# A Nanobody on a Two-Helix Face: Notes on an Interface

## The face of the target

The surface covered here is a greasy patch with charged residues set into its rim, formed mainly by two helices and the start of a strand. It belongs to the p2 response regulator binding domain-containing protein from *Desulfosporosinus lacus*; the sequence shown may be only one domain of it.

Target sequence: MMLKQAKNMEREYCITIHFEESGEADNEKALLLLYCMMKFADIIHYYPTDLVSDKECARIIKEEGFRIQFKTRYEPYELRAFFSKKCSFDIDVGI

The binder is a nanobody, which meets its target through three loops, CDR1 to CDR3, with some help from the framework.

Starting binder sequence: QVQLVESGGGLVQAGGSLKVSCAASGRTLSDYFVAWFRQAPGKEREFVSGINSSGSTLYADSVKGRFTISRDNTKNTVSLQMDSLKPEDTAVYYCAADIVVYDDDGRYVFKEYWGQGTQVTVSS

In silico complex, binder last:
Amino acid sequence: MMLKQAKNMEREYCITIHFEESGEADNEKALLLLYCMMKFADIIHYYPTDLVSDKECARIIKEEGFRIQFKTRYEPYELRAFFSKKCSFDIDVGI
Amino acid sequence: QVQLVESGGGLVQAGGSLKVSCAASGRTLSDYFVAWFRQAPGKEREFVSGINSSGSTLYADSVKGRFTISRDNTKNTVSLQMDSLKPEDTAVYYCAADIVVYDDDGRYVFKEYWGQGTQVTVSS
Repeated sequence: MMLKQAKNMEREYCITIHFEESGEADNEKALLLLYCMMKFADIIHYYPTDLVSDKECARIIKEEGFRIQFKTRYEPYELRAFFSKKCSFDIDVGI
Repeated sequence: QVQLVESGGGLVQAGGSLKVSCAASGRTLSDYFVAWFRQAPGKEREFVSGINSSGSTLYADSVKGRFTISRDNTKNTVSLQMDSLKPEDTAVYYCAADIVVYDDDGRYVFKEYWGQGTQVTVSS
């Protein structure tokens, strides 16, 4: 069974992710989240864009959240399950 | 089910180029998200680059502009062209393939496969 056979319609989403406090920098969490999301979505845009080498990026994410624009065939309830169960992020689902 | 084999590793001087490839047997990679990771001695495995089934790509900032991931569905391979190599790029490079499938219980399941790795050594 391939992803293309599951559903035909693509949906576009714009979300803001606020990471919970931990010992890790938020820019590193953002990159790992994007990696996880690539398994079920096409990333169109994200802000801030320099996630690994820019210390200011982690501050922006902490203060403003991490914004992601993406496309996927999955509906909101499926995405909530994917983010929660597979990506292991405690996220604010203000989609 | 899916067997992934990396190739193309070797020794190269700093500033040089190398291409590593991930070939699959058993199933086509065309519907998979395929990613490269690397692990240097004494360090944690880190994400390098990925390409999904629709051709969208993601790069770690440390390799952006120097590395190019590509997919060739005819050869059933995913390749990582590595230019302007630096000693800090020295690592074992692993490819991984991920797919979401619908299981018998009506739940989505992520299946993940890894290759054995190929060594890349960049000398100064």

On the target, L31, L34, Y35 and M38 line one helix, with K39 and F40 near its end. A41 and D42 follow, leading into a strand. E78, F82 and K86 lie on the second helix, with Y74 in a loop nearby. In the starting design, the binder's F33, F47 and L58 covered the first helix, N52 and S54 reached D42, D98 paired with K39, and Y108 and F110 met the second helix.

Structures and outcomes alike were computed: a model's score, not a laboratory measurement, ranked each design. Every round mutated the binder and was compared with the current lead. A higher-ranking design became the new lead; otherwise the lead stayed as it was.

## The second helix and the L58 pocket

Round 1 tested V101I + Y108F, both in CDR3. V101 had no steady contact with the target, while Y108 packed against the target's Y74, E78 and F82 and hydrogen-bonded to E78. The pair ranked lower than the starting design. F108 packed on F40 and F82 instead, and the whole pose shifted. The lost hydroxyl may have mattered, but the binder's Y102 picked up a hydrogen bond to E78, so the contacts do not settle the cause.

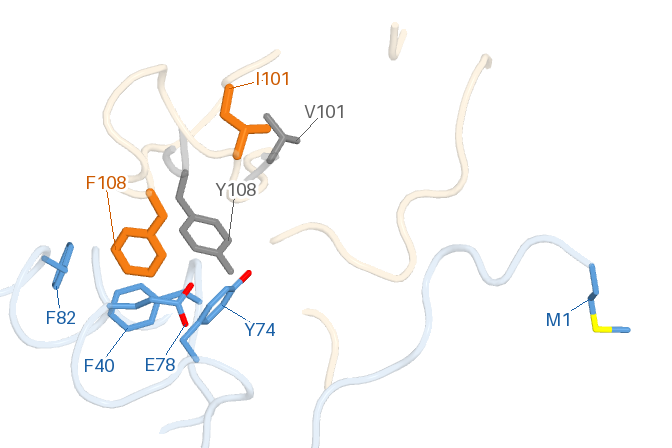
Y108F and V101I near target residues F40, Y74, E78 and F82, with the old side chains gray, the new ones orange and the target blue. Each close-up shows one of several predicted models, with close polar atoms joined by dashes; some don't hold up in repeat predictions, and the text doesn't count them.

Round 2 combined F33I in CDR1 with L58F in CDR2. F33 lay on the target's Y35, M38 and K39; L58 sat against L34, Y35 and M38. The double mutant was predicted to be strongly damaging, and the model gave no reliable placement for it. The larger phenylalanine ring may not have fitted where L58 had been, though F33I was changed at the same time.

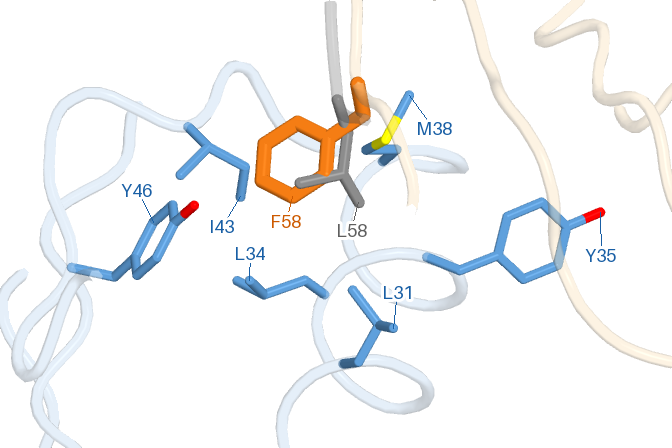
L58F beside target residues L31, L34, Y35 and M38.

Round 3 paired L58D with Y108L. These positions served opposite sides of the site: L58 on the first helix, Y108 on the second. By the score the result was far inferior, again without a trustworthy pose. An acidic side chain is a poor match for the oily surroundings of L58, a likely but unisolated cause.

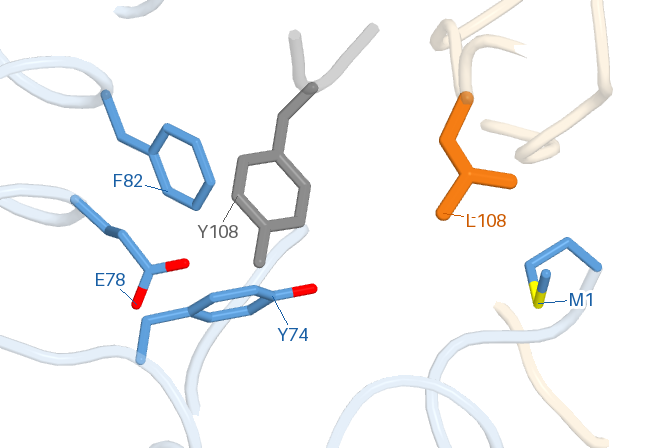
Y108L, laid onto the earlier design's pose, near target residues Y74, E78 and F82.

Round 4 brought in Y32K + Y108R. Y32, in CDR1, made no steady contact with the target; Y108 still had its packing and its hydrogen bond to E78. Binding was predicted to diminish sharply, and no dependable contacts could be read. Arginine might have been expected to pair with the acidic E78, so simple charge matching does not explain the loss.

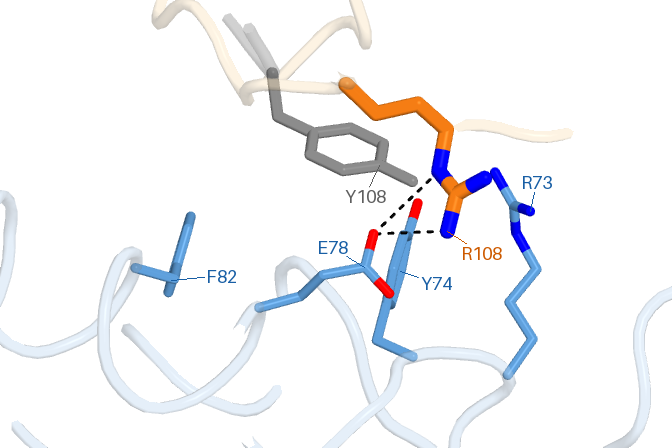
Y108R near target residues R73, Y74, E78 and F82.

## The strand edge and the K39 contact

Round 5 changed S56Q in CDR2 and Y102R in CDR3. S56 only grazed the target's M38 and D42, and Y102 had no steady contact. This design ranked higher and became the current lead. Q56 packed on D42 and hydrogen-bonded to the backbone of I43, a reach that its longer polar side chain probably allowed. R102 still touched nothing steadily, so its share of the gain is unknown.

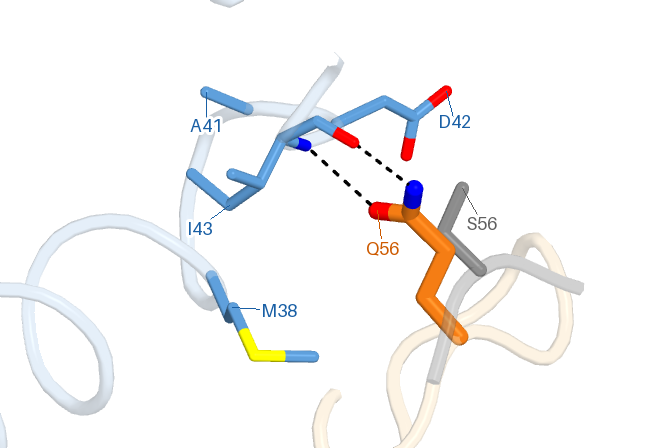
S56Q at the strand edge, with target residues M38, A41, D42 and I43.

Round 6 joined T57A in CDR2 to F110K in CDR3. T57 brushed M38, whereas F110 was buried against the target's K39, F40, F82 and K86. The pair was predicted to be severely damaging, and its pose was too uncertain to interpret. Placing a lysine near two target lysines probably introduced repulsion as well as removing an aromatic surface.

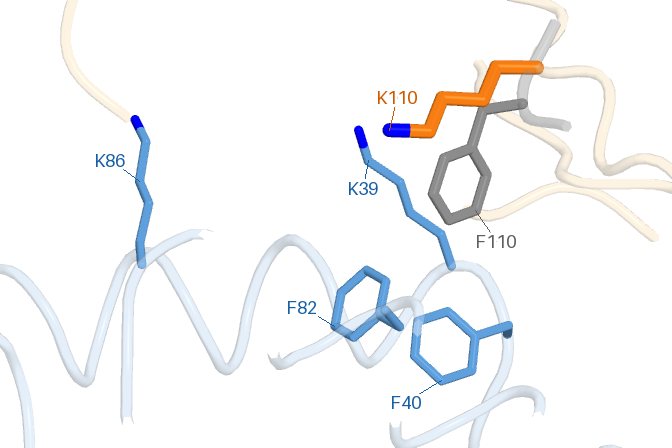
F110K among target residues K39, F40, F82 and K86.

Round 7 tried D98F + R102I, both in CDR3. D98 packed on the target's K39 and formed a salt bridge with it; R102 was still without a steady partner. The score placed this design far below the lead, with no firm model of the new contacts. Phenylalanine cannot supply the negative charge that D98 offered K39, which is a plausible reason.

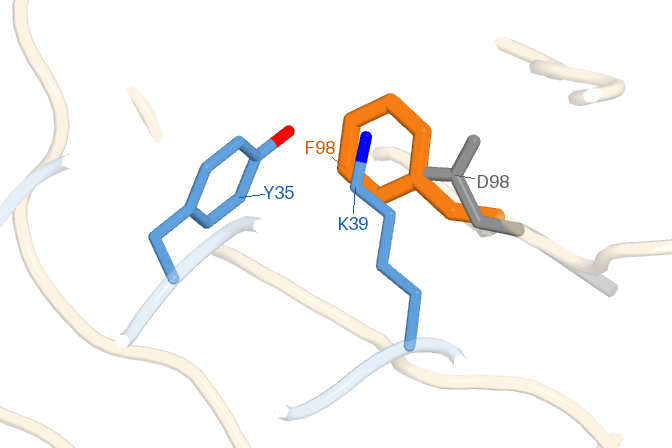
D98F, laid onto the earlier design's pose, beside target residues Y35 and K39.

Round 8 returned to that position with D98Q, alongside V100I. D98 held its salt bridge to K39, and V100 packed on the target's F82. Predicted binding again fell by a large margin, and the interface could not be placed confidently. Glutamine is polar but uncharged, so the missing salt bridge is once more a reasonable suspect, though V100I may have contributed.

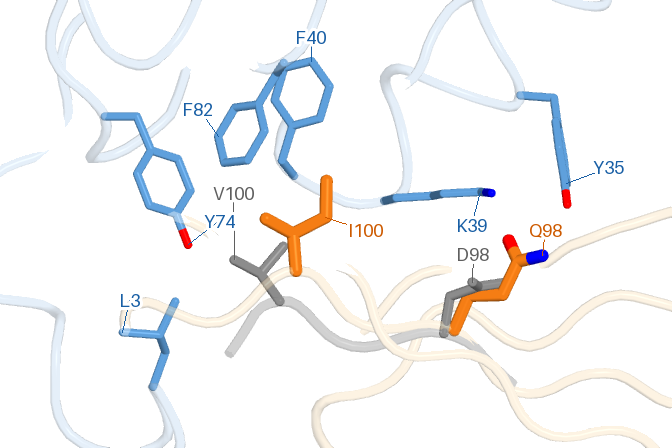
V100I and D98Q, laid onto the earlier design's pose, near target residues Y35, K39, F40 and F82.

## The CDR3 turn and the CDR1 aromatic

Round 9 introduced R107E + Y108P. R107 had no steady contact; Y108 packed on the target's Y74, E78 and F82, its hydrogen bond to E78 already absent from the current lead. The new pair was predicted to boost binding and was carried forward. P108 kept E78 and F82, E107 came lightly against A81, V100 spread onto F40 and Y74, and R102 now formed a salt bridge with E78. That added charge pairing may explain the gain, but the two mutations were not separated.

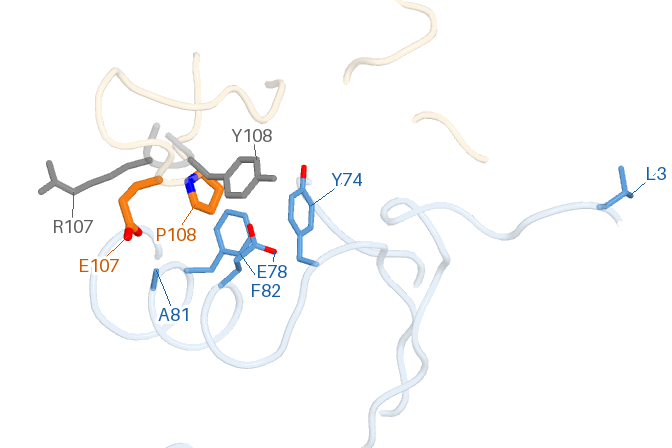
Y108P and R107E near target residues Y74, E78, A81 and F82.

Round 10 tested F33V + Q56S. F33 packed on the target's Y35, M38 and K39, while Q56 held D42 and the backbone of I43. The design was inferior by the score. V33 kept M38 and K39 but lost Y35; S56 merely skimmed M38. The shorter serine had probably given up the polar hold at the strand, but this round alone could not say which mutation cost more.

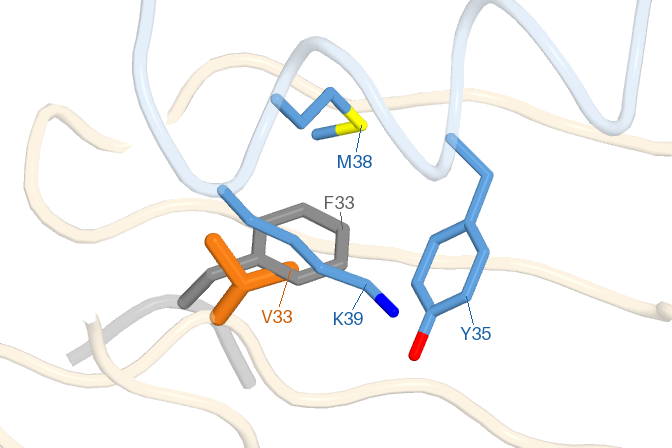
F33V against target residues Y35, M38 and K39.

Round 11 repeated F33V, now with D105Y in CDR3. D105 had no steady contact with the target. This time the combination was predicted to be tolerated, ranking about level with the lead, which was kept. V33 still packed on Y35, M38 and K39, suggesting that a smaller greasy side chain can serve there. Seen beside this result, Q56S looks the likelier source of the loss in round 10.

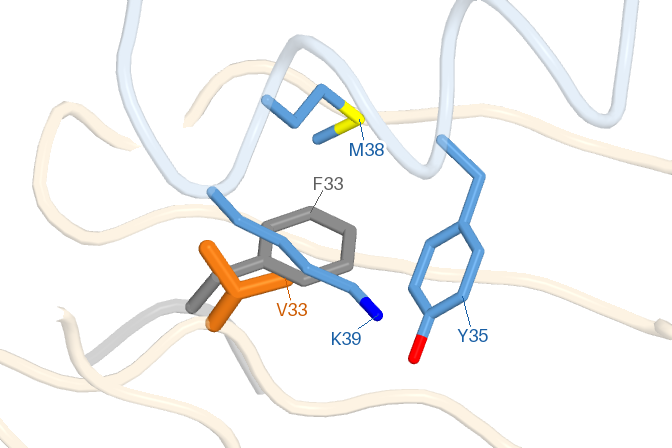
F33V, in the design that also carries D105Y, against target residues Y35, M38 and K39.

## The CDR2 core and the CDR3 flank

Round 12 altered CDR2 twice, with Q56Y + L58M. Q56 held D42 and the I43 backbone; L58 packed on the target's L31, L34, Y35 and M38. The change was predicted to be highly damaging. Y56 lost the backbone hydrogen bond, and M58 kept only L34 and M38. Poorer packing at the first helix probably contributed, but the two effects remain tangled.

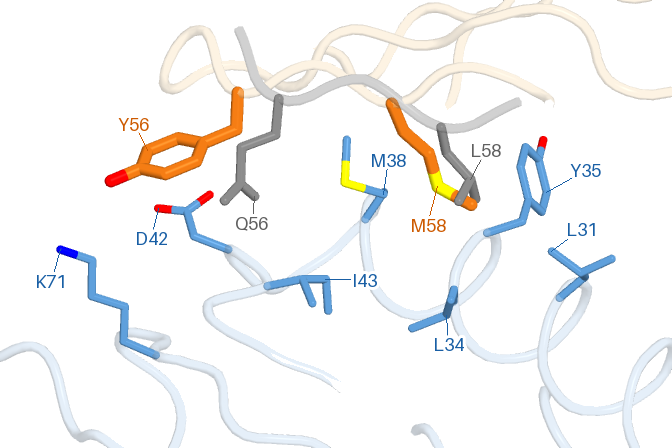
L58M and Q56Y near target residues L31, L34, Y35, M38, D42 and I43.

Round 13 changed V100R + P108V in CDR3. V100 packed on the target's F40, Y74 and F82, and P108 on E78 and F82. The variant ranked far lower. R100 ended up close to the target's R73, V108 scarcely met Y74, and the salt bridge from R102 to E78 disappeared. Like charges at R100 and R73 offer one likely reason.

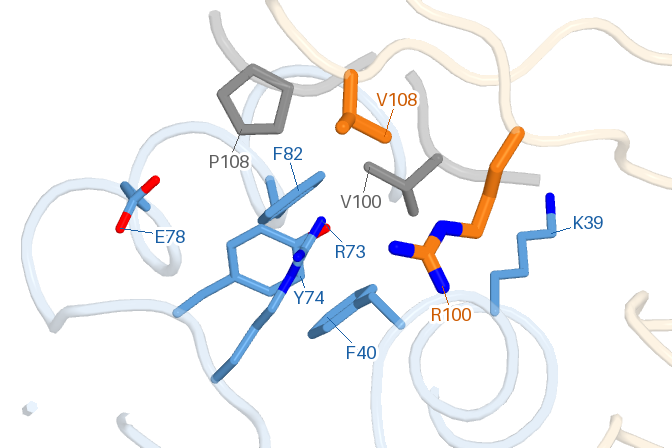
V100R and P108V near target residues F40, R73, Y74, E78 and F82.

Round 14 tried Q56D + L58I, at positions that still held the strand and the first helix. By the score it was much inferior to the lead. D56 kept its hydrogen bond to the I43 backbone but put a negative charge near the target's D42. I58 kept L31, L34 and M38 and lost Y35. Repulsion at D42 is a sensible inference, with the altered shape at L58 a second possibility.

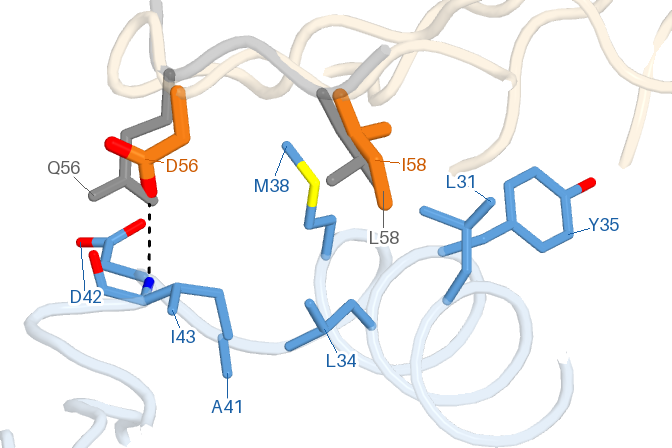
L58I and Q56D near target residues L31, L34, Y35, M38, D42 and I43.

Round 15 removed two CDR3 anchors with R102L + F110N. R102 formed the salt bridge to E78, and F110 packed on the target's C36, K39, F40, F82 and K86. A large drop in binding was predicted. L102 found no steady contact and N110 kept only K86. Losing charge at one site and aromatic bulk at the other probably both hurt, in unknown proportion.

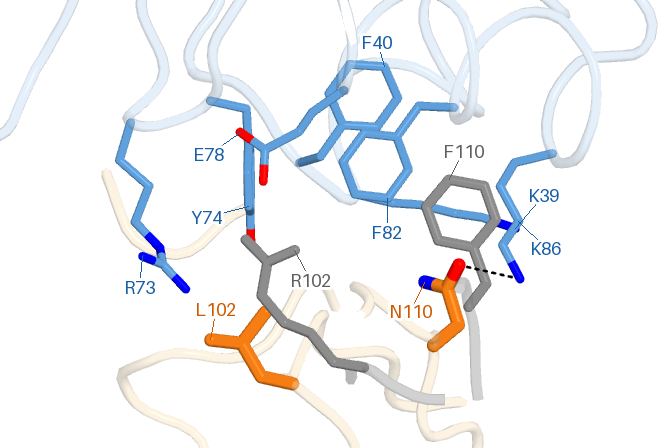
F110N and R102L near target residues K39, F40, E78, F82 and K86.

## The polar end of CDR2

Round 16 replaced two polar residues with N52L + S54V. N52 packed on the target's M38 and hydrogen-bonded to D42, and S54 hydrogen-bonded to D42 too. The outcome was a far lower rank and no settled pose. Neither new side chain can hydrogen-bond, which probably left D42 poorly satisfied.

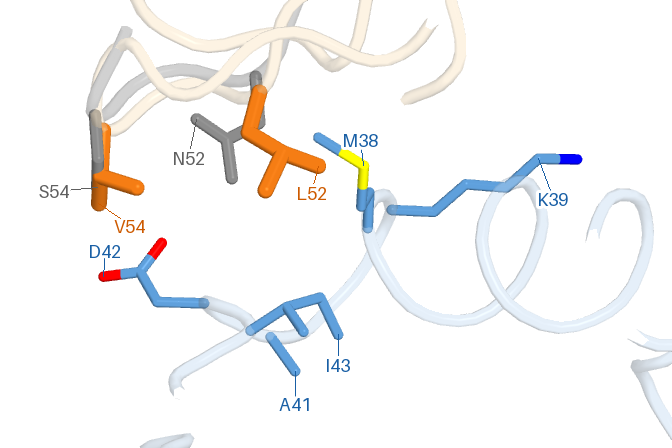
N52L and S54V, laid onto the earlier design's pose, near target residues M38, A41, D42 and I43.

Round 17 combined F33D with N52I. F33 covered Y35, M38 and K39, while N52 served M38 and D42. The pair was predicted to be very damaging, and its contacts could not be assigned. Isoleucine cannot replace asparagine's hydrogen bond, and a charged residue at 33 gives up greasy packing; either could be responsible.

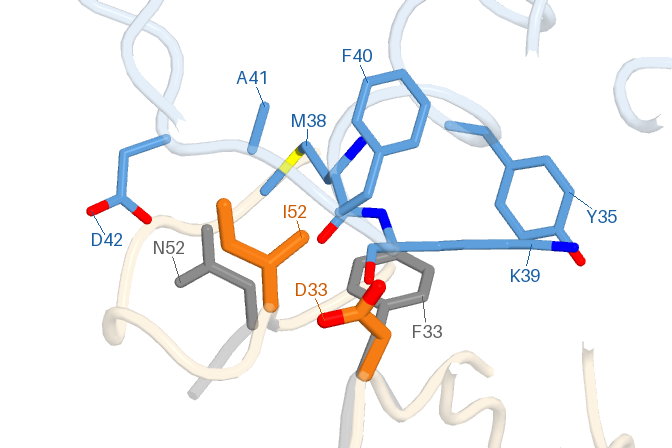
F33D and N52I, laid onto the earlier design's pose, near target residues Y35, M38, K39 and D42.

Round 18 tested N52L again, this time with T57V. T57 made only a glancing contact with M38. Binding was again predicted to diminish greatly, without a usable pose. The recurring loss of asparagine's polar group is the simplest suspect, though T57V was never tested alone.

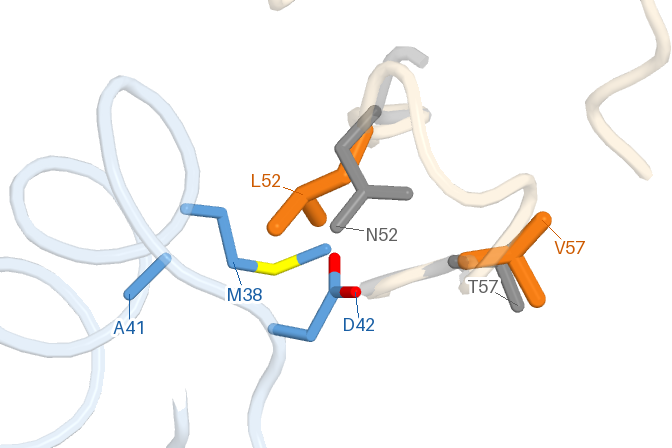
N52L and T57V, laid onto the earlier design's pose, near target residues M38, A41 and D42.

Round 19 paired S54L with P108N. S54 hydrogen-bonded to D42; P108 packed on E78 and F82. The design ranked lower than the lead, a plain loss rather than a collapse. L54 lay against D42 without a hydrogen bond, N52 lost its own bond there, and Q56 gained one. N108 hydrogen-bonded to E78 and kept F82. A greasy leucine is probably a poor partner for charged D42, but the effect of P108N is not isolated.

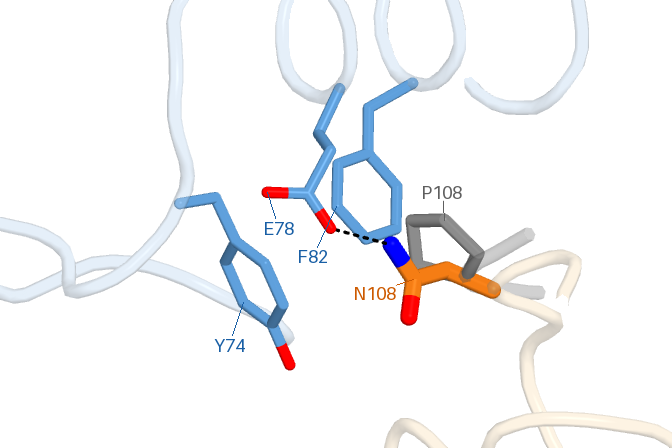
P108N near target residues Y74, E78 and F82.

## What this target wants from a binder

The overall best was the design from round 9, which carried S56Q + Y102R + R107E + Y108P and ranked far above the start. Its modelled interface is only moderately confident.

Final binder sequence: QVQLVESGGGLVQAGGSLKVSCAASGRTLSDYFVAWFRQAPGKEREFVSGINSSGQTLYADSVKGRFTISRDNTKNTVSLQMDSLKPEDTAVYYCAADIVVRDDDGEPVFKEYWGQGTQVTVSS

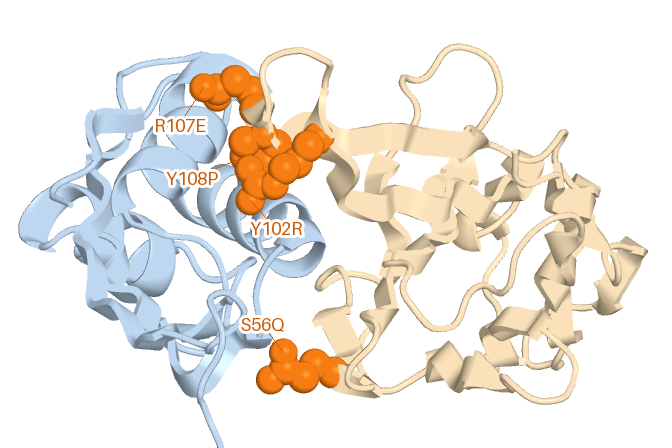
The whole final complex, with the target pale blue, the binder pale orange and the side chains that differ from the start shown as orange spheres.

The predictions favor a greasy clamp on the two helices, held in place by polar contacts at its rim. At position 58, keep leucine: phenylalanine, aspartate, methionine and isoleucine all came with large losses, though always beside another mutation. At 110, keep phenylalanine against F40, F82 and the lysines; lysine and asparagine both accompanied steep drops. Position 33 is more forgiving, since valine was tolerated in one pairing.

Near the target's D42, the predictions favor asparagine at 52, serine at 54 and glutamine at 56. Greasy replacements at 52 and 54, and a negative charge at 56, are best avoided. Opposite K39, aspartate at 98 is favored over uncharged substitutes. Opposite E78, arginine at 102 looks useful once it forms its salt bridge, and position 100 should stay small and greasy, without a positive charge facing R73.

Proline at 108 belonged to the best design, but its benefit was never separated from that of R107E. Nor were the mutations at 57 and 101 tested alone, so they support no firm rule.